The target is a DUF5605 domain-containing protein from Actinomycetes, possibly a single domain of it: MPDGRIDPLPSDWDAPWGGSGGVQLVYFGFNRPRFRTIVRDPADEWIVDVVDTWGMTVTRVPGVFSGSFRVELPARQFMAIRLTKVLS

The starting binder is a nanobody (VHH), numbered sequentially along its chain: QVQLVESGGGSAQPGGSLRLSCAVSGSLSGGAAMGWFRQAPGKQRELVARIYSPNEHINYADSVKGRFTISRDNGWNTVYLQSNSLKPEDSAVYYCNVRTIGPYSTRPTDYWGQGTQVTVSS

The predicted pose of the binder on its target:
Amino acid sequence: MPDGRIDPLPSDWDAPWGGSGGVQLVYFGFNRPRFRTIVRDPADEWIVDVVDTWGMTVTRVPGVFSGSFRVELPARQFMAIRLTKVLS
Amino acid sequence: QVQLVESGGGSAQPGGSLRLSCAVSGSLSGGAAMGWFRQAPGKQRELVARIYSPNEHINYADSVKGRFTISRDNGWNTVYLQSNSLKPEDSAVYYCNVRTIGPYSTRPTDYWGQGTQVTVSS
């Protein structure tokens, strides 16, 4: 498993997680999450996109994120969160 | 356009306090991270404190934790650094920084102030 953790999820099963090179993707499959809390090293800064794989859209969550942050989701299946590390 | 003007620097005795302010002009768009860096003579610029929009997470350098407090006004027009229990090691030029990232970009733009000197006598 790559490093970088999602704080304990409220669902009964873990979301698939993967990434490299400063981009990480968390895919929720058949789950319909209303949110997920992301926990990362506070030394790193992140850009957050919500991916609707069924609708083929990517929506930027406004802001620059560090540490622990909650990402709101539209309670639909086949959603993902894309995290992109801000490089200096 | 974003412009940054620092104020509140000056001299202090060990154990004293200073409150730094950074006036931010212009509109912030997309993401924002705001904070303070410092640079002492012969040393590299280092992070002091940074606050992130929108979740308001705050990151402090280990050397200032418990002594310095970063805050901002409701409109994100001013960011503050309350610097308590000052030590001679805190002497440096303090720079305000704002980092922005547009909604379709992954490249940050950093804006810097001109700096304000903080001197803590030994």
């Amino acid at each position: 498993m790559p490093d970088g953790r999602i704080d304990p999820l409220p669902s009964d099963w873990d979301a698939p997680w993967g990434g490299s090179g400063g981009v990480q993707l968390v895919y929720f499959g058949f789950n319909r999450p209303r949110f997920r809390t992301i926990v990362r090293d506070p030394a790193d800064e992140w850009i957050v996109d919500v991916v609707d794989t069924w609708g083929m859209t990517v929506t930027r969550v406004p802001g620059v994120f560090s540490g622990s942050f909650r990402v709101e989701l539209p309670a639909r299946q086949f959603m993902a969160i894309r995290l992109t590390k801000v490089l200096s | 356009q974003v412009q940054l003007v620092e104020s509140g620097g000056g001299s202090a005795q060990p154990g004293g306090s200073l409150r730094l302010s950074c006036a931010v002009s212009g509109s912030l768009s997309g993401g924002a991270a705001m904070g303070w860096f410092r640079q002492a003579p012969g040393k590299q610029r280092e992070l002091v404190a940074r606050i992130y929009s929108p979740n308001e997470h705050i990151n402090y350098a280990d050397s200032v934790k418990g002594r310095f407090t970063i805050s901002r006004d409701n409109g994100w027009n001013t960011v503050y650094l309350q610097s308590n229990s000052l030590k001679p090691e805190d002497s440096a030029v303090y720079y305000c920084n704002v980092r922005t990232i547009g909604p379709y970009s992954t490249r940050p733009t950093d804006y810097w102030g001109q700096g304000t000197q903080v001197t803590v006598s030994s």

All structures and changes in binding described here are computational predictions, with no measurement to confirm them.

## Variant 1: Ala32Ser, Ile101Asp

In the starting design, the first reference, Ala32 of CDR1 grazes target Gly63 and Val64, while Ile101 of CDR3 rests against target Ile47, Val64 and Val86. Making both polar gives a predicted loss, and no reliable binding pose emerges. A carboxylate among hydrophobic side chains is the likelier cause, though the serine may contribute.

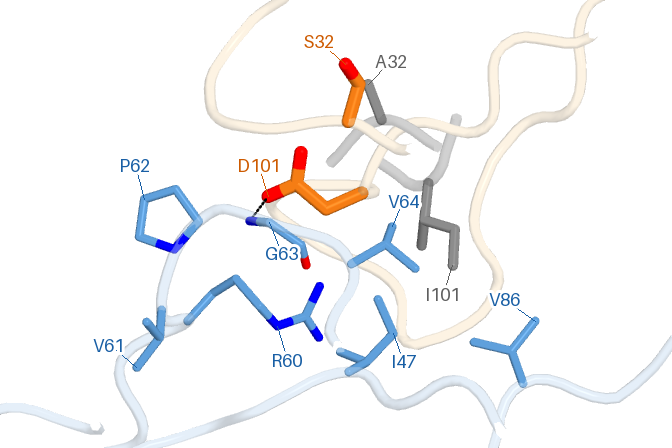
Ile101Asp and Ala32Ser near target Ile47, Val64 and Val86, with old side chains gray, new ones orange and target residues blue. Only one of the repeated predictions is pictured each time, with dashes for its possible hydrogen bonds; only those that persist from model to model count as bonds in the text.

## Variant 2: Ser53Asn, Pro54Ile

Both edits fall in CDR2, where Ser53 shares a backbone hydrogen bond with target Val64 and Pro54 lies against target Phe65. Predicted binding is essentially unchanged, so the reference stays. Ile54 still meets Phe65, but Asn53 has no lasting contact. Binder Ile101 picks up target Gly63, and binder Asn59 loses its hydrogen bond to target Pro42. These shifts may roughly cancel.

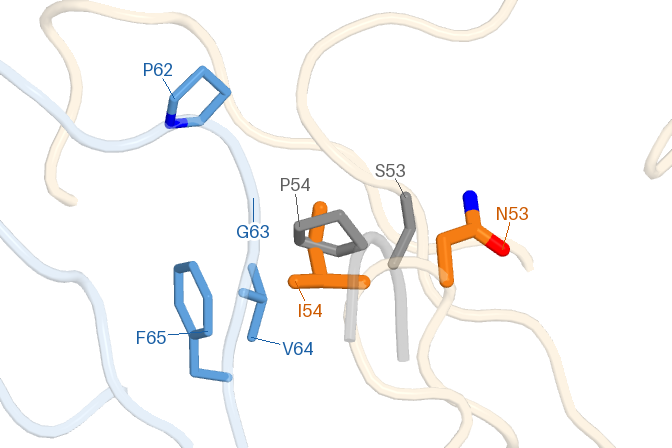
Pro54Ile and Ser53Asn beside target Val64 and Phe65.

## Variant 3: His57Phe, Ile101Pro

His57 of CDR2 leans on target Ser66 and Gly67, and Ile101 covers the hydrophobic patch around target Ile47. The result is a predicted loss, with the complex too uncertain to read. Proline could distort CDR3 and cover the patch less well, while phenylalanine lacks histidine's ability to hydrogen-bond. Their effects cannot be separated.

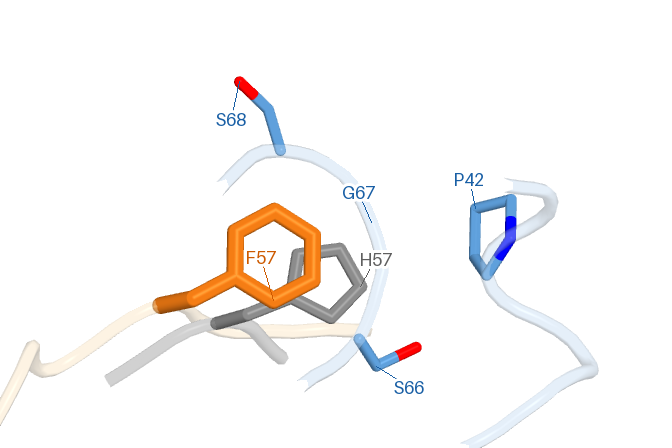
His57Phe near target Pro42, Ser66 and Gly67.

## Variant 4: Pro54Ala, Pro103Thr

Pro54 contacts target Phe65, and Pro103 of CDR3 only brushes target Arg60. Replacing both prolines brings a predicted gain, and this variant becomes the reference. Ala54 keeps the Phe65 contact, the backbone of Thr103 hydrogen-bonds to Arg60, and binder Ala32 settles against target Val64. Without the proline rings, the loops may fit the surface more easily, although either edit could be responsible.

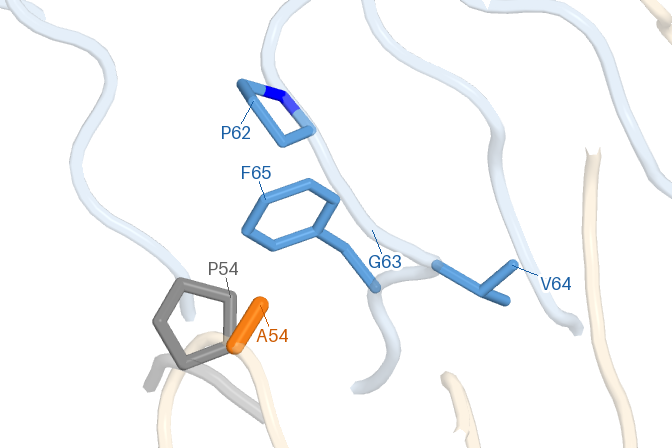
Pro54Ala beside target Gly63, Val64 and Phe65.

## Variant 5: Ala54Glu, Ile101Val

In the new reference, Ala54 touches target Phe65, and Ile101 touches target Ile47, Gly63 and Val64. A large predicted loss follows, and both edits are dropped. Glu54 reaches target Pro62 as well as Phe65, and binder Tyr52 also meets Phe65. However, the shorter Val101 gives up Gly63, and binder Ala32 leaves Val64. A charge on a nonpolar surface and thinner packing at position 101 may each be costly.

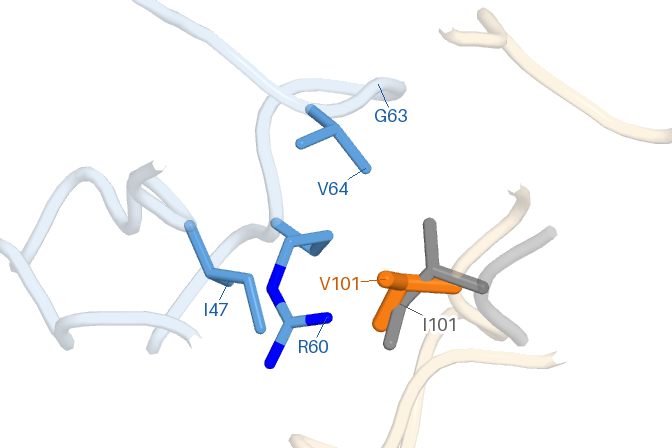
Ile101Val near target Ile47, Gly63 and Val64.

## Variant 6: Thr106Asn, Pro108Asp

Further along CDR3, Thr106 sits against target Ile47 and Thr84, and Pro108 against target Val86. The pair produces a large predicted loss and leaves no dependable pose. Asparagine lacks threonine's methyl group and aspartate replaces a nonpolar ring with a charge, so both plausibly suit this largely hydrophobic surface poorly.

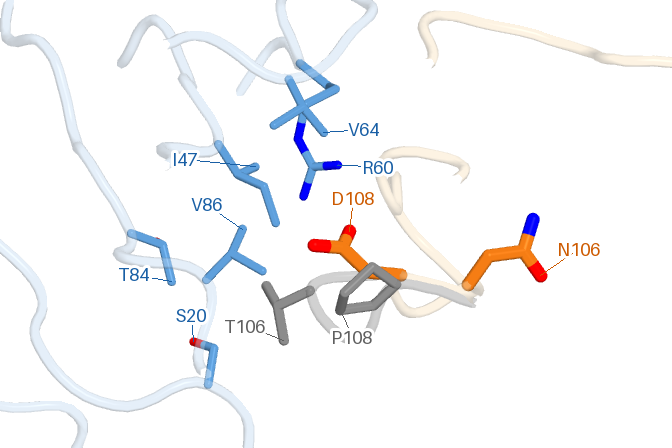
Thr106Asn and Pro108Asp laid onto the reference pose, near target Ile47, Thr84 and Val86.

## Variant 7: Ile101Val, Ser105Tyr

Ile101 contacts target Ile47, Gly63 and Val64, while Ser105 hydrogen-bonds through its backbone to target Arg60. The predicted loss is large, and the binder's placement becomes uncertain. A tyrosine ring may crowd the turn that faces Arg60. Valine also appears in variant 5, which casts suspicion on it, but it is never tested alone.

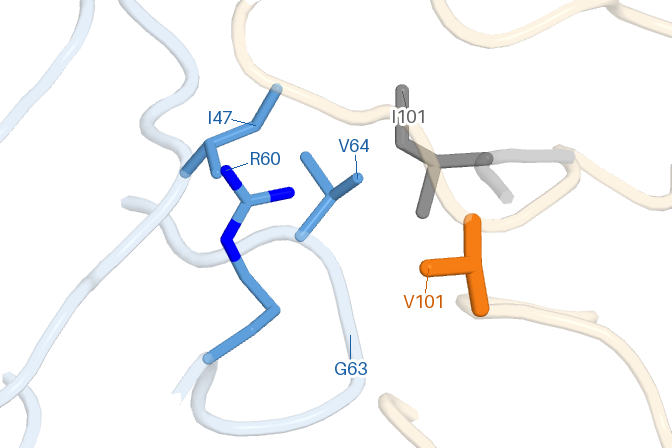
Ile101Val with target Ile47, Arg60, Gly63 and Val64.

## Variant 8: Tyr52Phe, Thr103Asp

Tyr52 of CDR2 hydrogen-bonds to target Glu45 and lies against that residue, Val64 and Ser66. Thr103 offers its backbone to target Arg60. Together the edits cause a large predicted loss, without a trustworthy pose. Phenylalanine keeps the ring's bulk while removing its polar link to Glu45. Aspartate might seem a good partner for Arg60, but it could also disturb the turn, and the cause remains open.

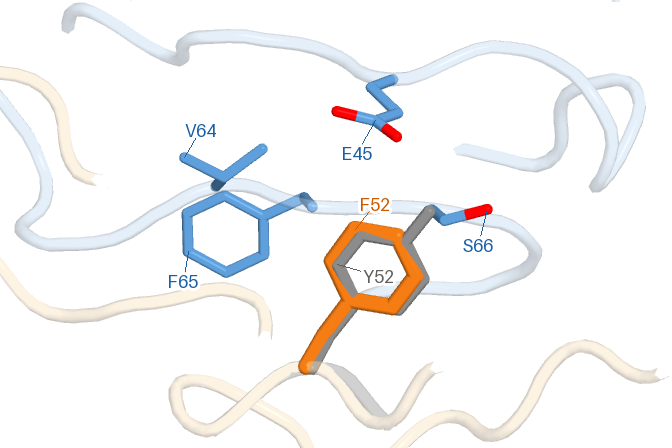
Tyr52Phe among target Glu45, Val64, Phe65 and Ser66.

## Variant 9: Gly102Ser, Thr106Met

The backbone of Gly102 hydrogen-bonds to target Arg60, and Thr106 touches target Ile47 and Thr84. This variant shows a predicted loss and is set aside. Met106 keeps both contacts and binder Thr103 now presses against Arg60, but Ser102 only skims the arginine. Glycine may allow a backbone shape that the hydrogen bond needs, though a cost from methionine is also possible.

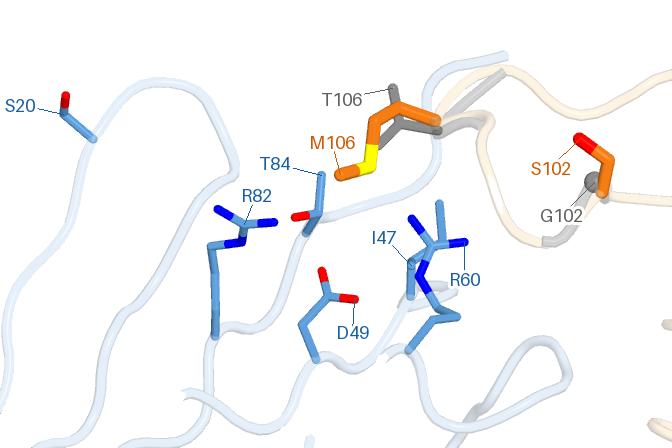
Thr106Met and Gly102Ser near target Ile47, Arg60 and Thr84.

## Variant 10: Ala33Gly, Tyr52Val

Ala33 of CDR1 has no lasting target contact, whereas Tyr52 hydrogen-bonds to target Glu45 and touches Val64 and Ser66. The outcome is a predicted gain, making this the reference. Gly33 stays off the target. Val52 lacks the hydrogen bond but touches the same residues plus target Phe65.

Binder Ser53 now hydrogen-bonds to the Val64 backbone in a different way, while binder Ala54 forms a backbone-to-backbone bond with Val64 and reaches target Gly63. Binder Ile101 loses Val64. The smaller residues may let CDR2 lie closer to the target. The tyrosine hydroxyl is dispensable here, so its absence alone may not explain variant 8.

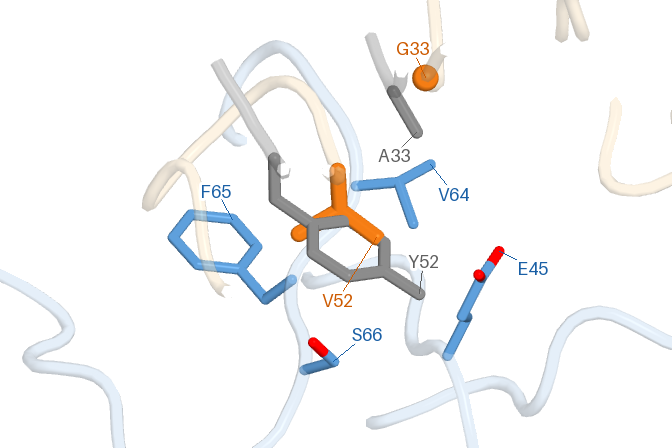
Tyr52Val and Ala33Gly, with target Glu45, Val64, Phe65 and Ser66.

## Variant 11: Gly30Asn, His57Ala

Gly30 of CDR1 makes no persistent target contact. His57 now touches target Pro42, Ser66 and Gly67 and hydrogen-bonds to Ser66. The variant yields a predicted gain and replaces the reference. Asn30 remains away from the target, and Ala57 retains only a contact with Ser66. The contacts do not explain the gain, although they suggest that histidine's extra interactions are expendable.

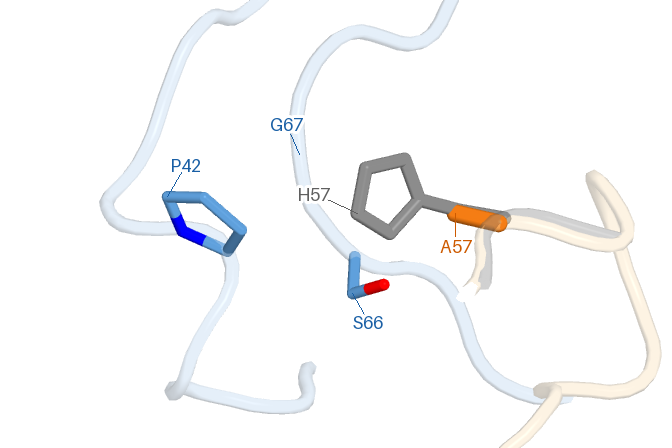
His57Ala near target Pro42, Ser66 and Gly67.

## Variant 12: Ser53His, Asn55Glu

Ser53 hydrogen-bonds to the backbone of target Val64. Asn55, also in CDR2, lies against target Phe65 and Phe69 and hydrogen-bonds to the backbone of target Ser66 and Ser68. Changing both leads to a large predicted loss and an unresolved pose. Histidine may be too bulky, and glutamate cannot donate hydrogen bonds as asparagine's amide can, while also bringing a charge close to aromatic rings.

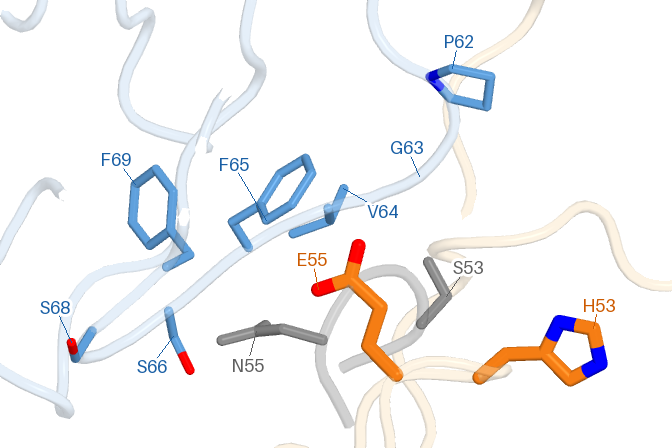
Asn55Glu and Ser53His laid onto the reference pose, beside target Val64, Phe65, Ser66, Ser68 and Phe69.

## Variant 13: Ala32Trp, Ser53Tyr

Ala32 rests against target Val64, whose backbone hydrogen-bonds with Ser53. With aromatic residues at both positions, the predicted loss is large and no convincing complex forms. The rings probably lack room where the small side chains approach Val64, though either might be enough to disrupt the fit.

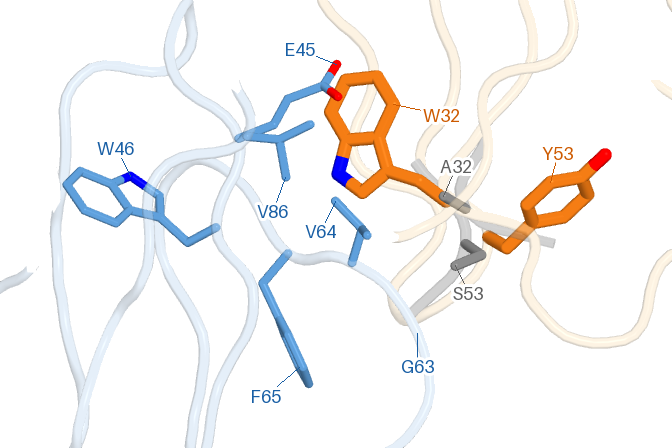
Ala32Trp and Ser53Tyr laid onto the reference pose, near target Glu45, Gly63, Val64 and Val86.

## Variant 14: Ala54Pro, Thr103Pro

These edits restore the starting prolines. Ala54 touches target Gly63, Val64 and Phe65 and shares a backbone hydrogen bond with Val64, while Thr103 bonds to target Arg60. The reversal gives a predicted loss and is not kept.

Pro54 retains Gly63 and Phe65 but loses Val64, consistent with proline having no backbone NH to donate. Binder Ser53 returns to backbone-to-backbone bonding with Val64, Pro103 merely grazes Arg60, and binder Arg99 and Ile101 both leave target Val86. This agrees with variant 4, again without separating the two positions.

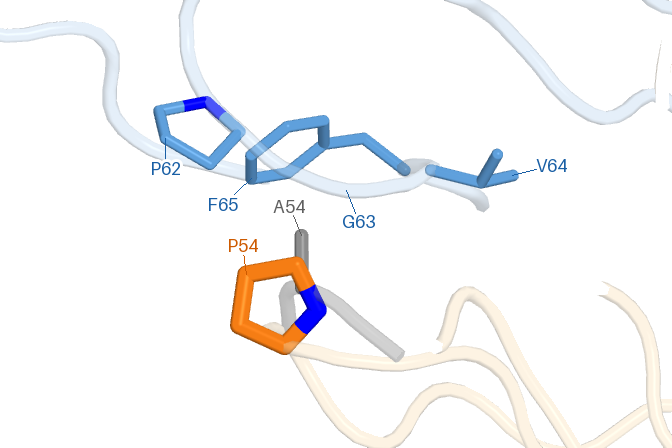
Ala54Pro beside target Gly63, Val64 and Phe65.

## Variant 15: Arg50Phe, Ser53Tyr

Arg50 of CDR2 forms a salt bridge with target Glu45, and Ser53 bonds to the backbone of target Val64. A large predicted loss results, with no credible pose. Phenylalanine cannot pair with the carboxylate, but Tyr53 is shared with variant 13 and may disrupt the fit by itself, so the salt bridge's worth remains uncertain.

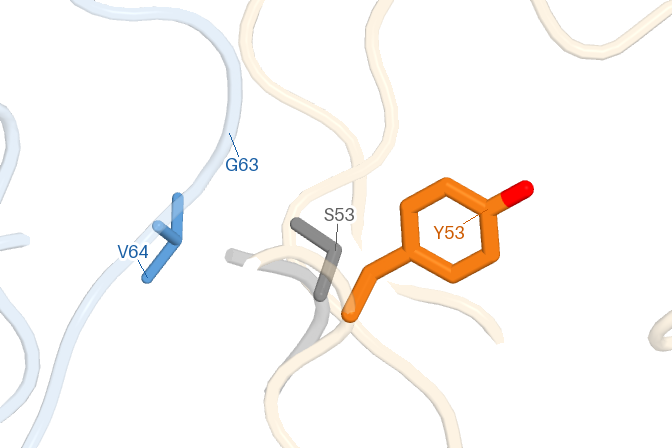
Ser53Tyr laid onto the reference pose, next to target Gly63 and Val64.

## Variant 16: Gly31Leu

Gly31 of CDR1 makes only glancing contact with target Gly63. This single edit gives a predicted gain and is carried forward. Leu31 touches Gly63 just as lightly, and binder Arg99 loses both its salt bridge to target Glu45 and its contact with target Val86. The contacts offer no explanation, but leucine might steady CDR1 by restricting its backbone.

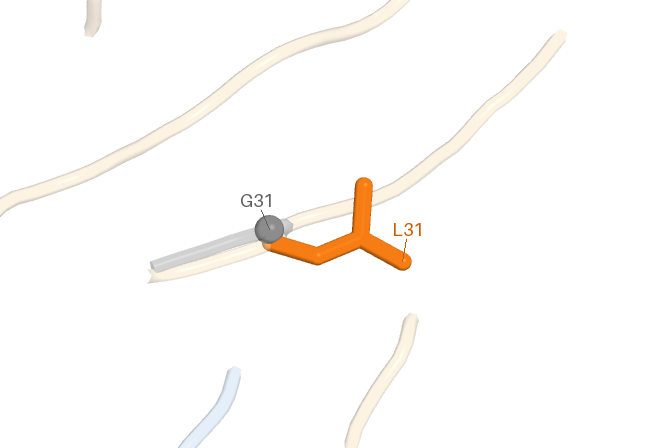
Gly31Leu, with no target residue close enough to be drawn.

## The resulting design

Variant 16 is the best overall, with a large predicted gain over the start and a confidently modelled interface. It carries Gly30Asn, Gly31Leu, Ala33Gly, Tyr52Val, Pro54Ala, His57Ala and Pro103Thr.

Its sequence is: QVQLVESGGGSAQPGGSLRLSCAVSGSLSNLAGMGWFRQAPGKQRELVARIVSANEAINYADSVKGRFTISRDNGWNTVYLQSNSLKPEDSAVYYCNVRTIGTYSTRPTDYWGQGTQVTVSS

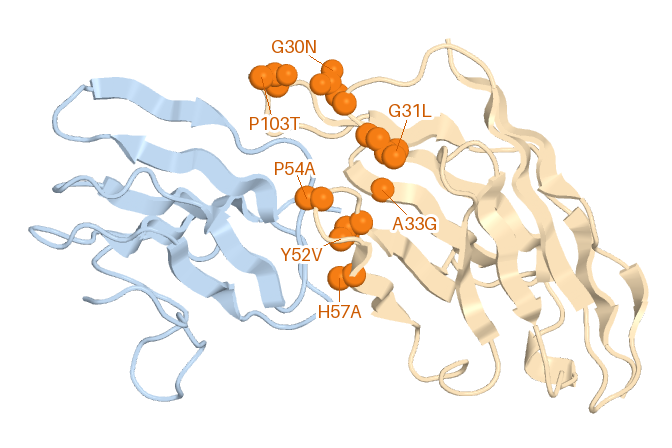
The whole final complex, with the target pale blue, the binder pale orange and side chains that differ from the start as orange spheres.

## What the predictions favor

Along the target's Gly63 to Phe69 stretch, the predictions favor compact binder side chains and hydrogen bonds to the target backbone. Binder Ala32, Val52, Ala54 and Ala57 supply close packing, Ser53 and Ala54 bond to Val64, and Asn55 bonds to Ser66 and Ser68. Nearby, binder Arg50 provides a positive partner for target Glu45.

On the CDR3 side, target Ile47, Thr84 and Val86 are matched by the nonpolar surfaces of binder Ile101, Thr106 and Pro108. Target Arg60 is held by the backbone of binder Gly102, Thr103 and Ser105, which argues for keeping that turn small and adaptable. Leucine at binder position 31 is also favored, despite making little contact.

Predicted losses accompany aromatic residues at binder positions 32, 53 and 105, acidic residues at 54, 55, 101, 103 and 108, every tested replacement of Ile101, and the return of proline at both 54 and 103. These are the changes to avoid, bearing in mind that each is tested only alongside another edit.